# Substitutions at the interface of a helical minibinder

The target was the tetracyclin repressor-like C-terminal domain-containing protein from Psychrobacter, possibly just one domain of it.

Target sequence: MSAQQKLYDYFQNWYDTQQNGCDHDKCLVVKLSAEVADISETMRKALDTGYQQTTMWLAEQIKAGWIDGSVPRHDNISAESMAKRWYFAWLGASLMAKISQTNTPLAEIWQMTTTQMGR

Starting binder: SSSSSSSSSRRQRKLDAIAAMALSWARALIDGYEESGSKSPRLARRIARLKRQYDRVRRNGNREPDVERLADMLPSPASAMLKSL

Predicted structure:
Amino acid sequence: MSAQQKLYDYFQNWYDTQQNGCDHDKCLVVKLSAEVADISETMRKALDTGYQQTTMWLAEQIKAGWIDGSVPRHDNISAESMAKRWYFAWLGASLMAKISQTNTPLAEIWQMTTTQMGR
Amino acid sequence: SSSSSSSSSRRQRKLDAIAAMALSWARALIDGYEESGSKSPRLARRIARLKRQYDRVRRNGNREPDVERLADMLPSPASAMLKSL
Repeated sequence: MSAQQKLYDYFQNWYDTQQNGCDHDKCLVVKLSAEVADISETMRKALDTGYQQTTMWLAEQIKAGWIDGSVPRHDNISAESMAKRWYFAWLGASLMAKISQTNTPLAEIWQMTTTQMGR
Repeated sequence: SSSSSSSSSRRQRKLDAIAAMALSWARALIDGYEESGSKSPRLARRIARLKRQYDRVRRNGNREPDVERLADMLPSPASAMLKSL
């Protein structure tokens, strides 16, 4: 599986699971993180480390995509910065999708992400 | 990975590492919930499912379907890493 395909699959899965109204177990990250962060230091630290490890994994796939030619480089943006920009945009879009009761925010970020990964 | 024997051993080591990560995350969330004293029925149900799947992975020795179910419940890269094996 190419690095681009791994990135595509990761965000497609996020798009699909969020679209199903957040009854899916993955919604713990999006839906409960802020509440959990205020009530348990142990849970807060686990969530913070998870976000850092997730963005590190995304950055490694971006770097691999630069090496295998499946992901284009952009204007002196590091893989780490690009991964964080995607991850934070998807968290924000997920929140806004819930608020608006539409998938429009996710569709917007999906288009941005697929364009930037070379799809 | 070029050989299926070498690939199988490497895949199993990666699966075990992912399982260890997932189990550690699950333990932290379970302990944090218990520490919090929270009375949220929704959080309680999610933690109860997490505990059940945590116990299943530990009992059954990191079977890939069990690890996948656990990883899907977690705020970590474990699910993405597993799917990319």

Nothing here was measured; all structures and binding effects are computational predictions.

## The loop before helix 4 and the face of helix 2

With Ser76Thr, the binder's predicted hold on the target tightened greatly. In the binder loop before helix 4, serine had grazed target Gly50 and Thr54, and threonine also brushed Gln53. Binder Trp25 traded its contact with target Gly50 for Leu47. Such light contacts hardly explain the gain, though threonine's branched side chain may have steadied the loop. This design became the parent, the best so far and the basis for the next step.

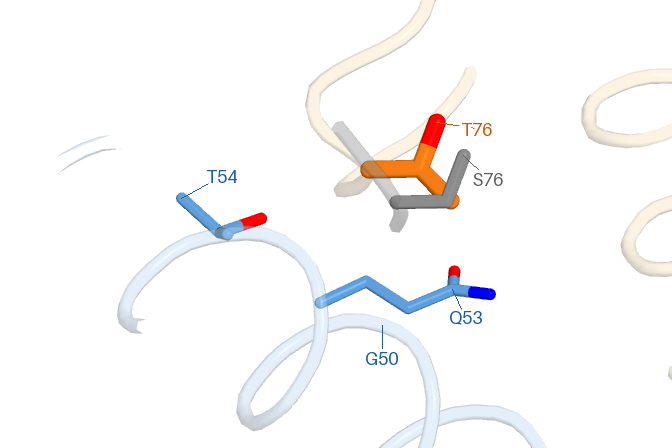
Ser76Thr beside target Gly50, Gln53 and Thr54, with the old side chain gray, the new one orange and target residues blue. Here and below, any dashes link polar atoms that lie close in one sampled model; the discussion ignores those that don't recur across predictions.

Our model suggested that Leu43Ile hindered recognition of the target. On helix 2, leucine had rested against target Val36 and Met43, whereas isoleucine met Leu28, Leu32, Glu35 and Ile39. Both are hydrophobic and equal in size, so branching nearer the backbone probably spoiled the fit. The parent was kept.

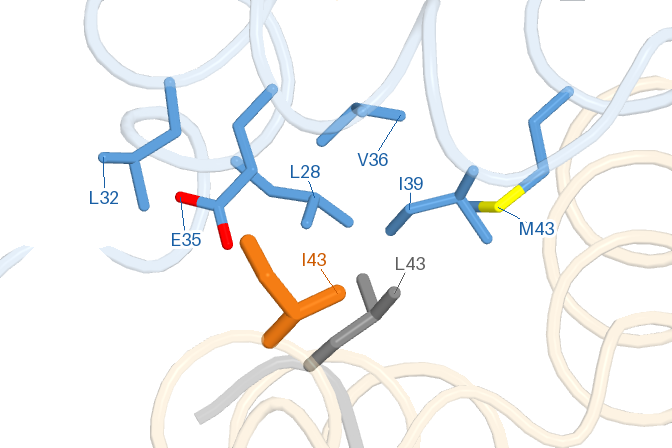
Leu43Ile among target Leu28, Leu32, Glu35, Val36, Ile39 and Met43.

Leu43Met/Leu74Arg rendered the binder far less potent in predicted binding and was dropped. In the parent, Leu43 had covered target Val36 and Met43, while loop residue Leu74 skimmed target Asp25. The variant could not be placed reliably, so there were no new contacts to interpret, and neither substitution could be blamed alone.

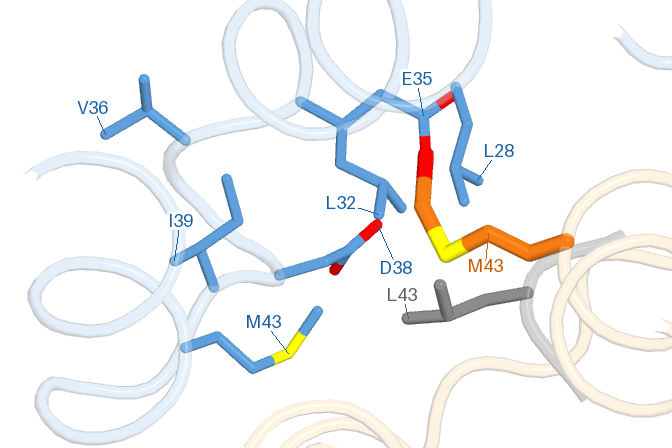
Leu43Met with nearby target residues, including Val36, Ile39 and Met43.

Arg46Asp/Pro75Asn seemed to hurt predicted binding badly. On helix 2, Arg46 had hydrogen-bonded to the backbone of target Cys22 and His24; aspartate instead lay against Leu28 and Leu32 and formed a salt bridge with Lys31. In the loop, Pro75 had rested on target Val29; asparagine met Trp14 and Val30, with a backbone hydrogen bond to Tyr10. The binder also shifted on the target. The new interactions apparently could not replace the old, and the parent stayed.

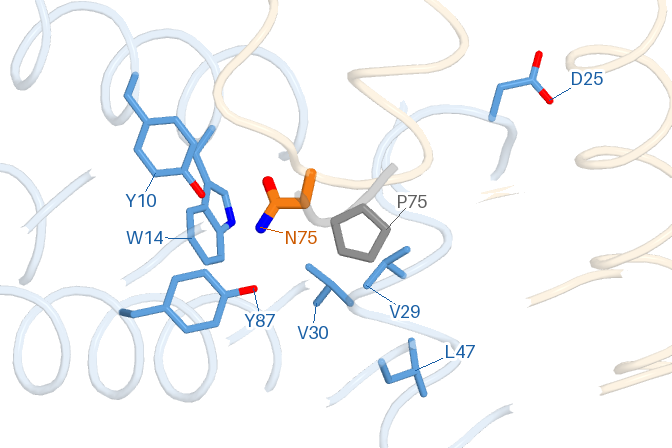
Pro75Asn with target residues including Tyr10, Trp14, Val29 and Val30.

## Helices 1 and 4 and the neighboring loop

With Ser84Ala, the computed hold on the target was essentially unchanged. Either side chain at this helix 4 position leaned on target Lys6, suggesting that the hydroxyl contributed little. Serine was retained.

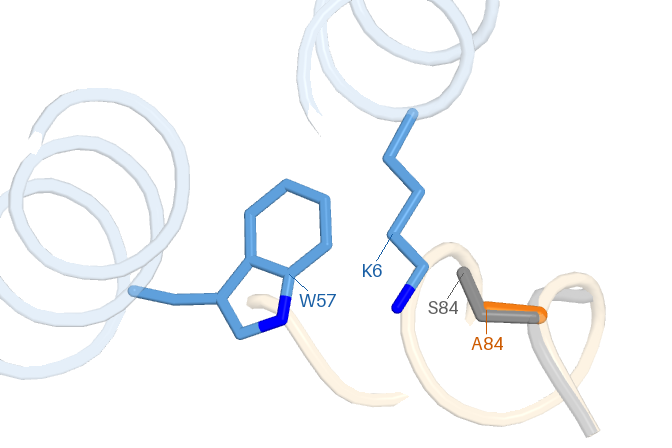
Ser84Ala with target Lys6 and Trp57.

The model indicated that Thr76Tyr severely hindered recognition. Threonine's light contacts with target Gly50, Gln53 and Thr54 disappeared, and tyrosine found no lasting partner. Binder Trp25 slipped back from target Leu47 to Gly50. The aromatic ring was probably too large to sit against this target helix, and the parent kept Thr76.

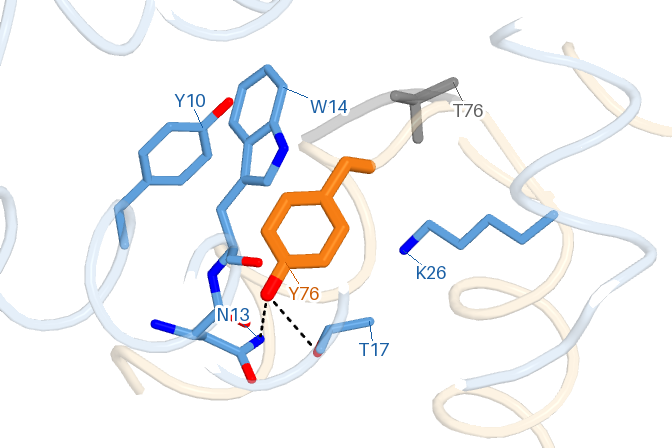
Thr76Tyr, with the old binder overlaid on the new pose, and target Tyr10, Asn13, Trp14, Thr17 and Lys26.

Ala28Phe was predicted to make the binder much less potent at binding. On helix 1, alanine had just reached target Thr42 and Ala46, and phenylalanine pressed onto Ala46. Binder Trp25 exchanged its hydrogen bond to the target Ala46 backbone for one to Gln53, and binder Leu29 lost target Met43. The added bulk seems to have displaced its neighbors, and it was not carried forward.

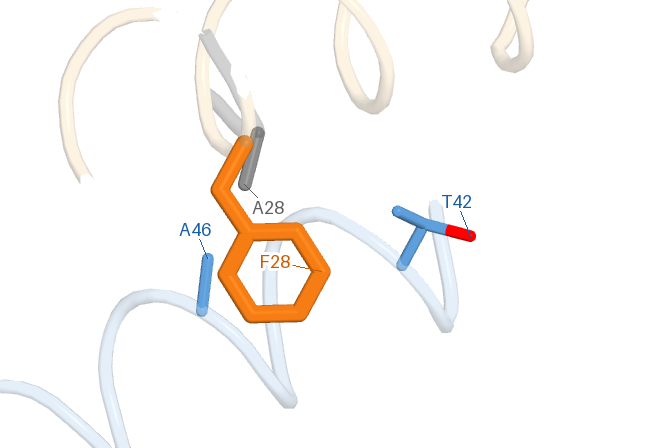
Ala28Phe beside target Thr42 and Ala46.

Leu74Ile/Lys83Arg appeared to help binding in the model. Isoleucine, like leucine, only grazed target Asp25. On helix 4, lysine had brushed target Met1 and Asn13, while arginine settled against Asn13, perhaps aided by its broad, flat guanidinium group. Binder Ser40 also gained a hydrogen bond to target Glu35. This step alone could not divide the credit, and both substitutions entered the new parent.

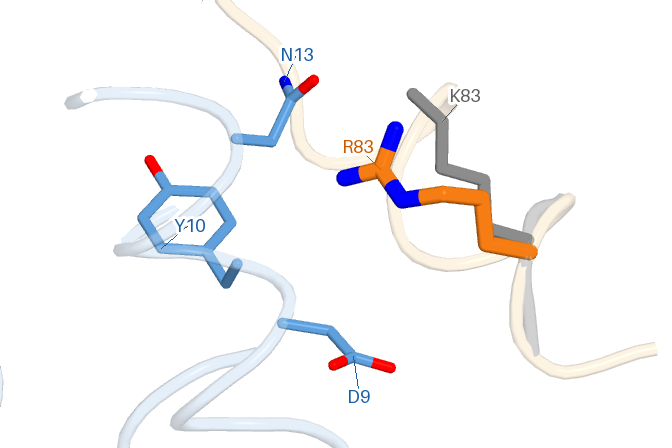
Lys83Arg near target Asp9, Tyr10 and Asn13.

With Glu35Asn/Thr76Leu, the predicted hold loosened. Binder Glu35, on helix 1, had lightly touched target Thr42, and asparagine made no consistent contact. Leucine lay against target Gln53 but gave up threonine's slight contacts with Gly50 and Thr54. Binder Trp25, Ser36 and Arg83 also lost target Leu47, Ile39 and Asn13, respectively. Either substitution might have caused this scattered loss of packing, and neither was kept.

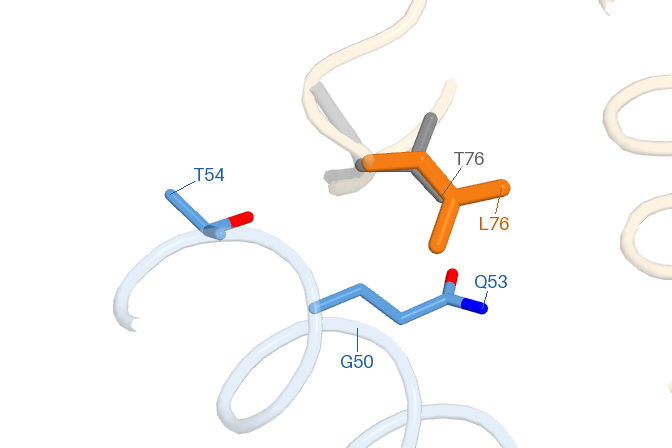
Thr76Leu beside target Gly50, Gln53 and Thr54.

Our model suggested that Pro77Glu greatly impaired recognition. At the start of helix 4, proline had nestled against target Gln53, Thr54 and Trp57; the glutamate variant had no dependable placement. A flexible, charged side chain is plausibly a poor replacement for a rigid ring against tryptophan. The parent stood.

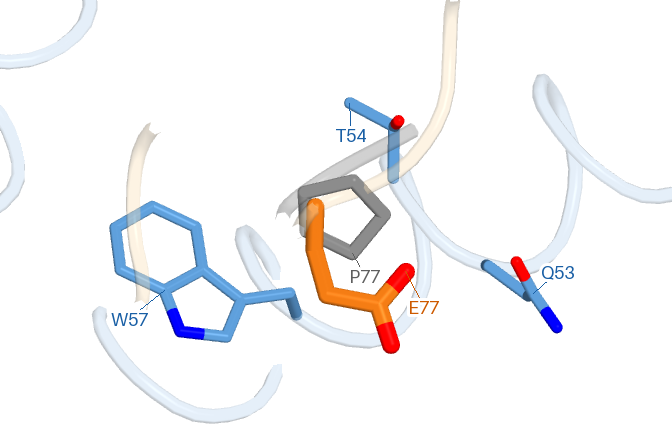
Pro77Glu with target Gln53, Thr54 and Trp57.

## Helix 2 and the loop leading into it

Ile47Val left the binder about equally potent in predicted binding. Isoleucine on helix 2 had scarcely reached target Met43, and the shorter valine made no persistent contact. That fringe interaction probably mattered little. The parent kept isoleucine.

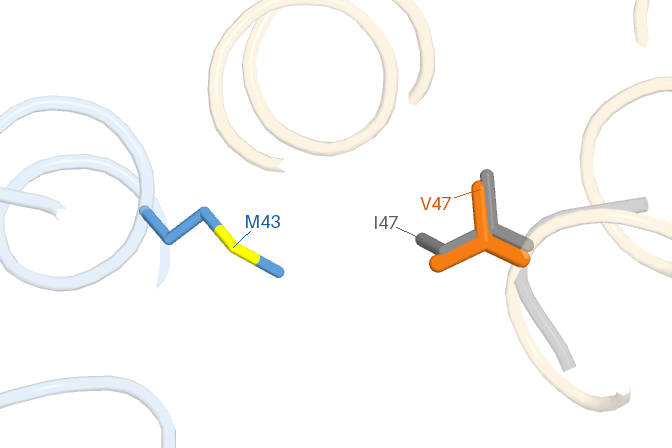
Ile47Val near target Met43.

Ser38Tyr seemed not to matter for computed binding. The loop serine had grazed target Ile39, while tyrosine lay against Ile39 and Glu35 and hydrogen-bonded to the latter. However, binder Ser40 lost its own bond to that glutamate, and binder Ser36 and Arg42 lost target Ile39 and Leu32, respectively. Gains and losses may have cancelled, and tyrosine was not adopted.

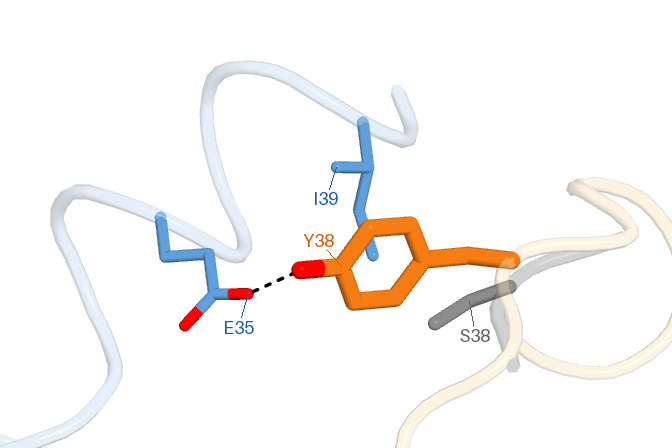
Ser38Tyr beside target Glu35 and Ile39.

## Around target Asp23 and Asp25

With Asp72Asn, the modelled hold stayed about the same. Both versions of this helix 3 residue made a backbone-to-backbone hydrogen bond with target Asp25. Such a bond uses no side-chain atoms, which may explain why the charge was dispensable. The parent was unchanged.

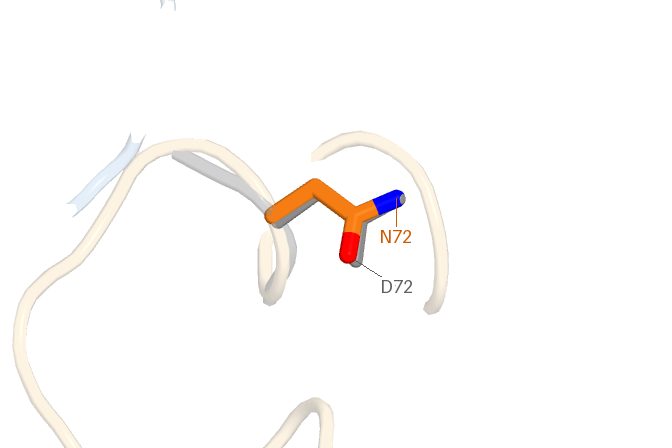
Asp72Asn, with no target residue close enough to be drawn.

The model suggested that Met73Phe/Ile74Leu strongly hindered recognition. On helix 3, methionine had skimmed target Asp25, whereas phenylalanine rested on Asp23. Binder position 74 still only grazed target Asp25. Binder Arg46 gained a salt bridge with target Asp23 but also approached the positive Lys31, a possible source of repulsion. The pair was discarded.

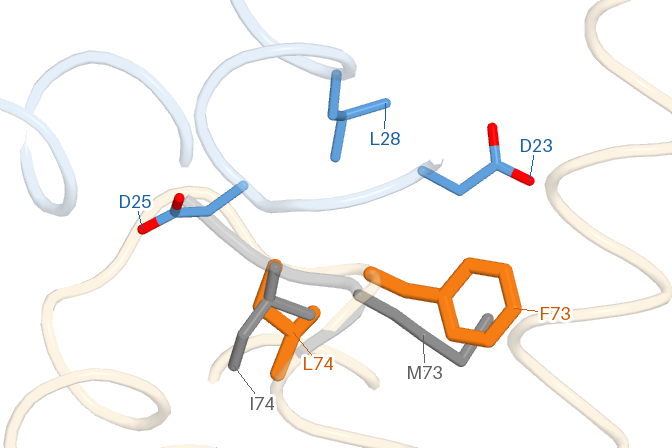
Met73Phe/Ile74Leu with target Asp23, Asp25 and Leu28.

Ile74Leu alone rendered the binder less potent in predicted binding, so Ile74 stayed. Both residues merely brushed target Asp25, leaving the difference unexplained by contacts. Still, this reversal implied that isoleucine had contributed to the gain from Leu74Ile/Lys83Arg, and that Met73Phe had added to the larger loss in the preceding step.

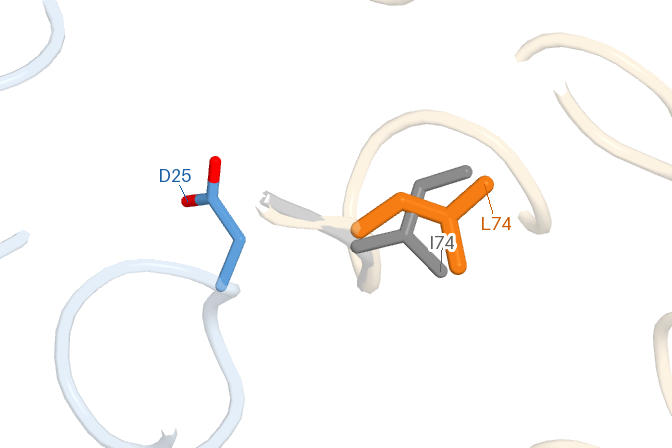
Ile74Leu beside target Asp25.

Arg46Ser/Thr76Ser seemed to hurt computed binding severely and was not kept. Binder Arg46 had hydrogen-bonded to the target His24 backbone, while serine only just reached Asp25 and Leu28. Binder Ser76 retained just a faint contact with target Thr54, and binder Arg49 lost its salt bridge to target Asp23. The first step had already favored threonine over serine at position 76, so the cost of removing Arg46 itself remained uncertain.

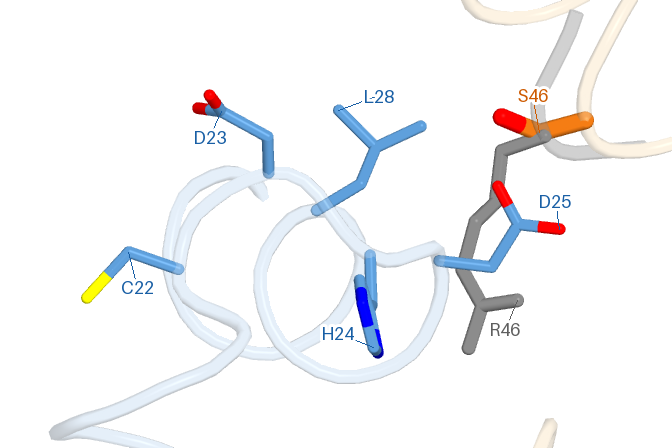
Arg46Ser with target Cys22, Asp23, His24, Asp25 and Leu28.

## The whole interface

The best design carried Leu74Ile/Ser76Thr/Lys83Arg. It was predicted to bind far better than the starting binder, and its interface was modelled with confidence.

Final binder: SSSSSSSSSRRQRKLDAIAAMALSWARALIDGYEESGSKSPRLARRIARLKRQYDRVRRNGNREPDVERLADMIPTPASAMLRSL

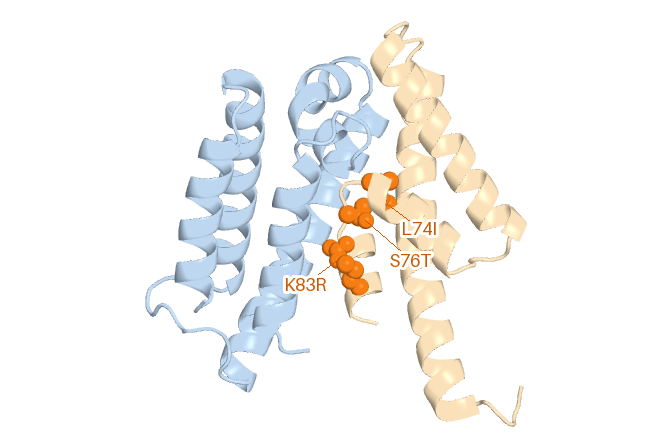
The final complex, with the target pale blue, the binder pale orange and side chains that differ from the start as orange spheres.

The predictions favored a largely hydrophobic interface. Binder Trp25 lay on target Leu28, Ala46 and Leu47 and hydrogen-bonded to the Ala46 backbone, while binder Leu29, Tyr33 and Leu43 gathered around target Met43. Binder Pro77, Ala80 and Met81 covered target Trp57.

Side-chain shape mattered. Single substitutions on the binder favored a small alanine at 28, leucine over isoleucine at 43, the reverse at 74, a compact, branched threonine at 76 and a rigid proline at 77. Support for binder Arg46 at the target His24 backbone, Pro75 on target Val29 and Arg83 on target Asn13 was less direct, because each changed only in a pair. Binder positions 38, 47, 72 and 84 tolerated the substitutions tried without benefiting.

The predictions disfavored aromatic bulk at binder positions 28 and 76, and probably 73, as well as glutamate at 77. They tended to reward modest changes that preserved the existing fit over new contacts that displaced established ones.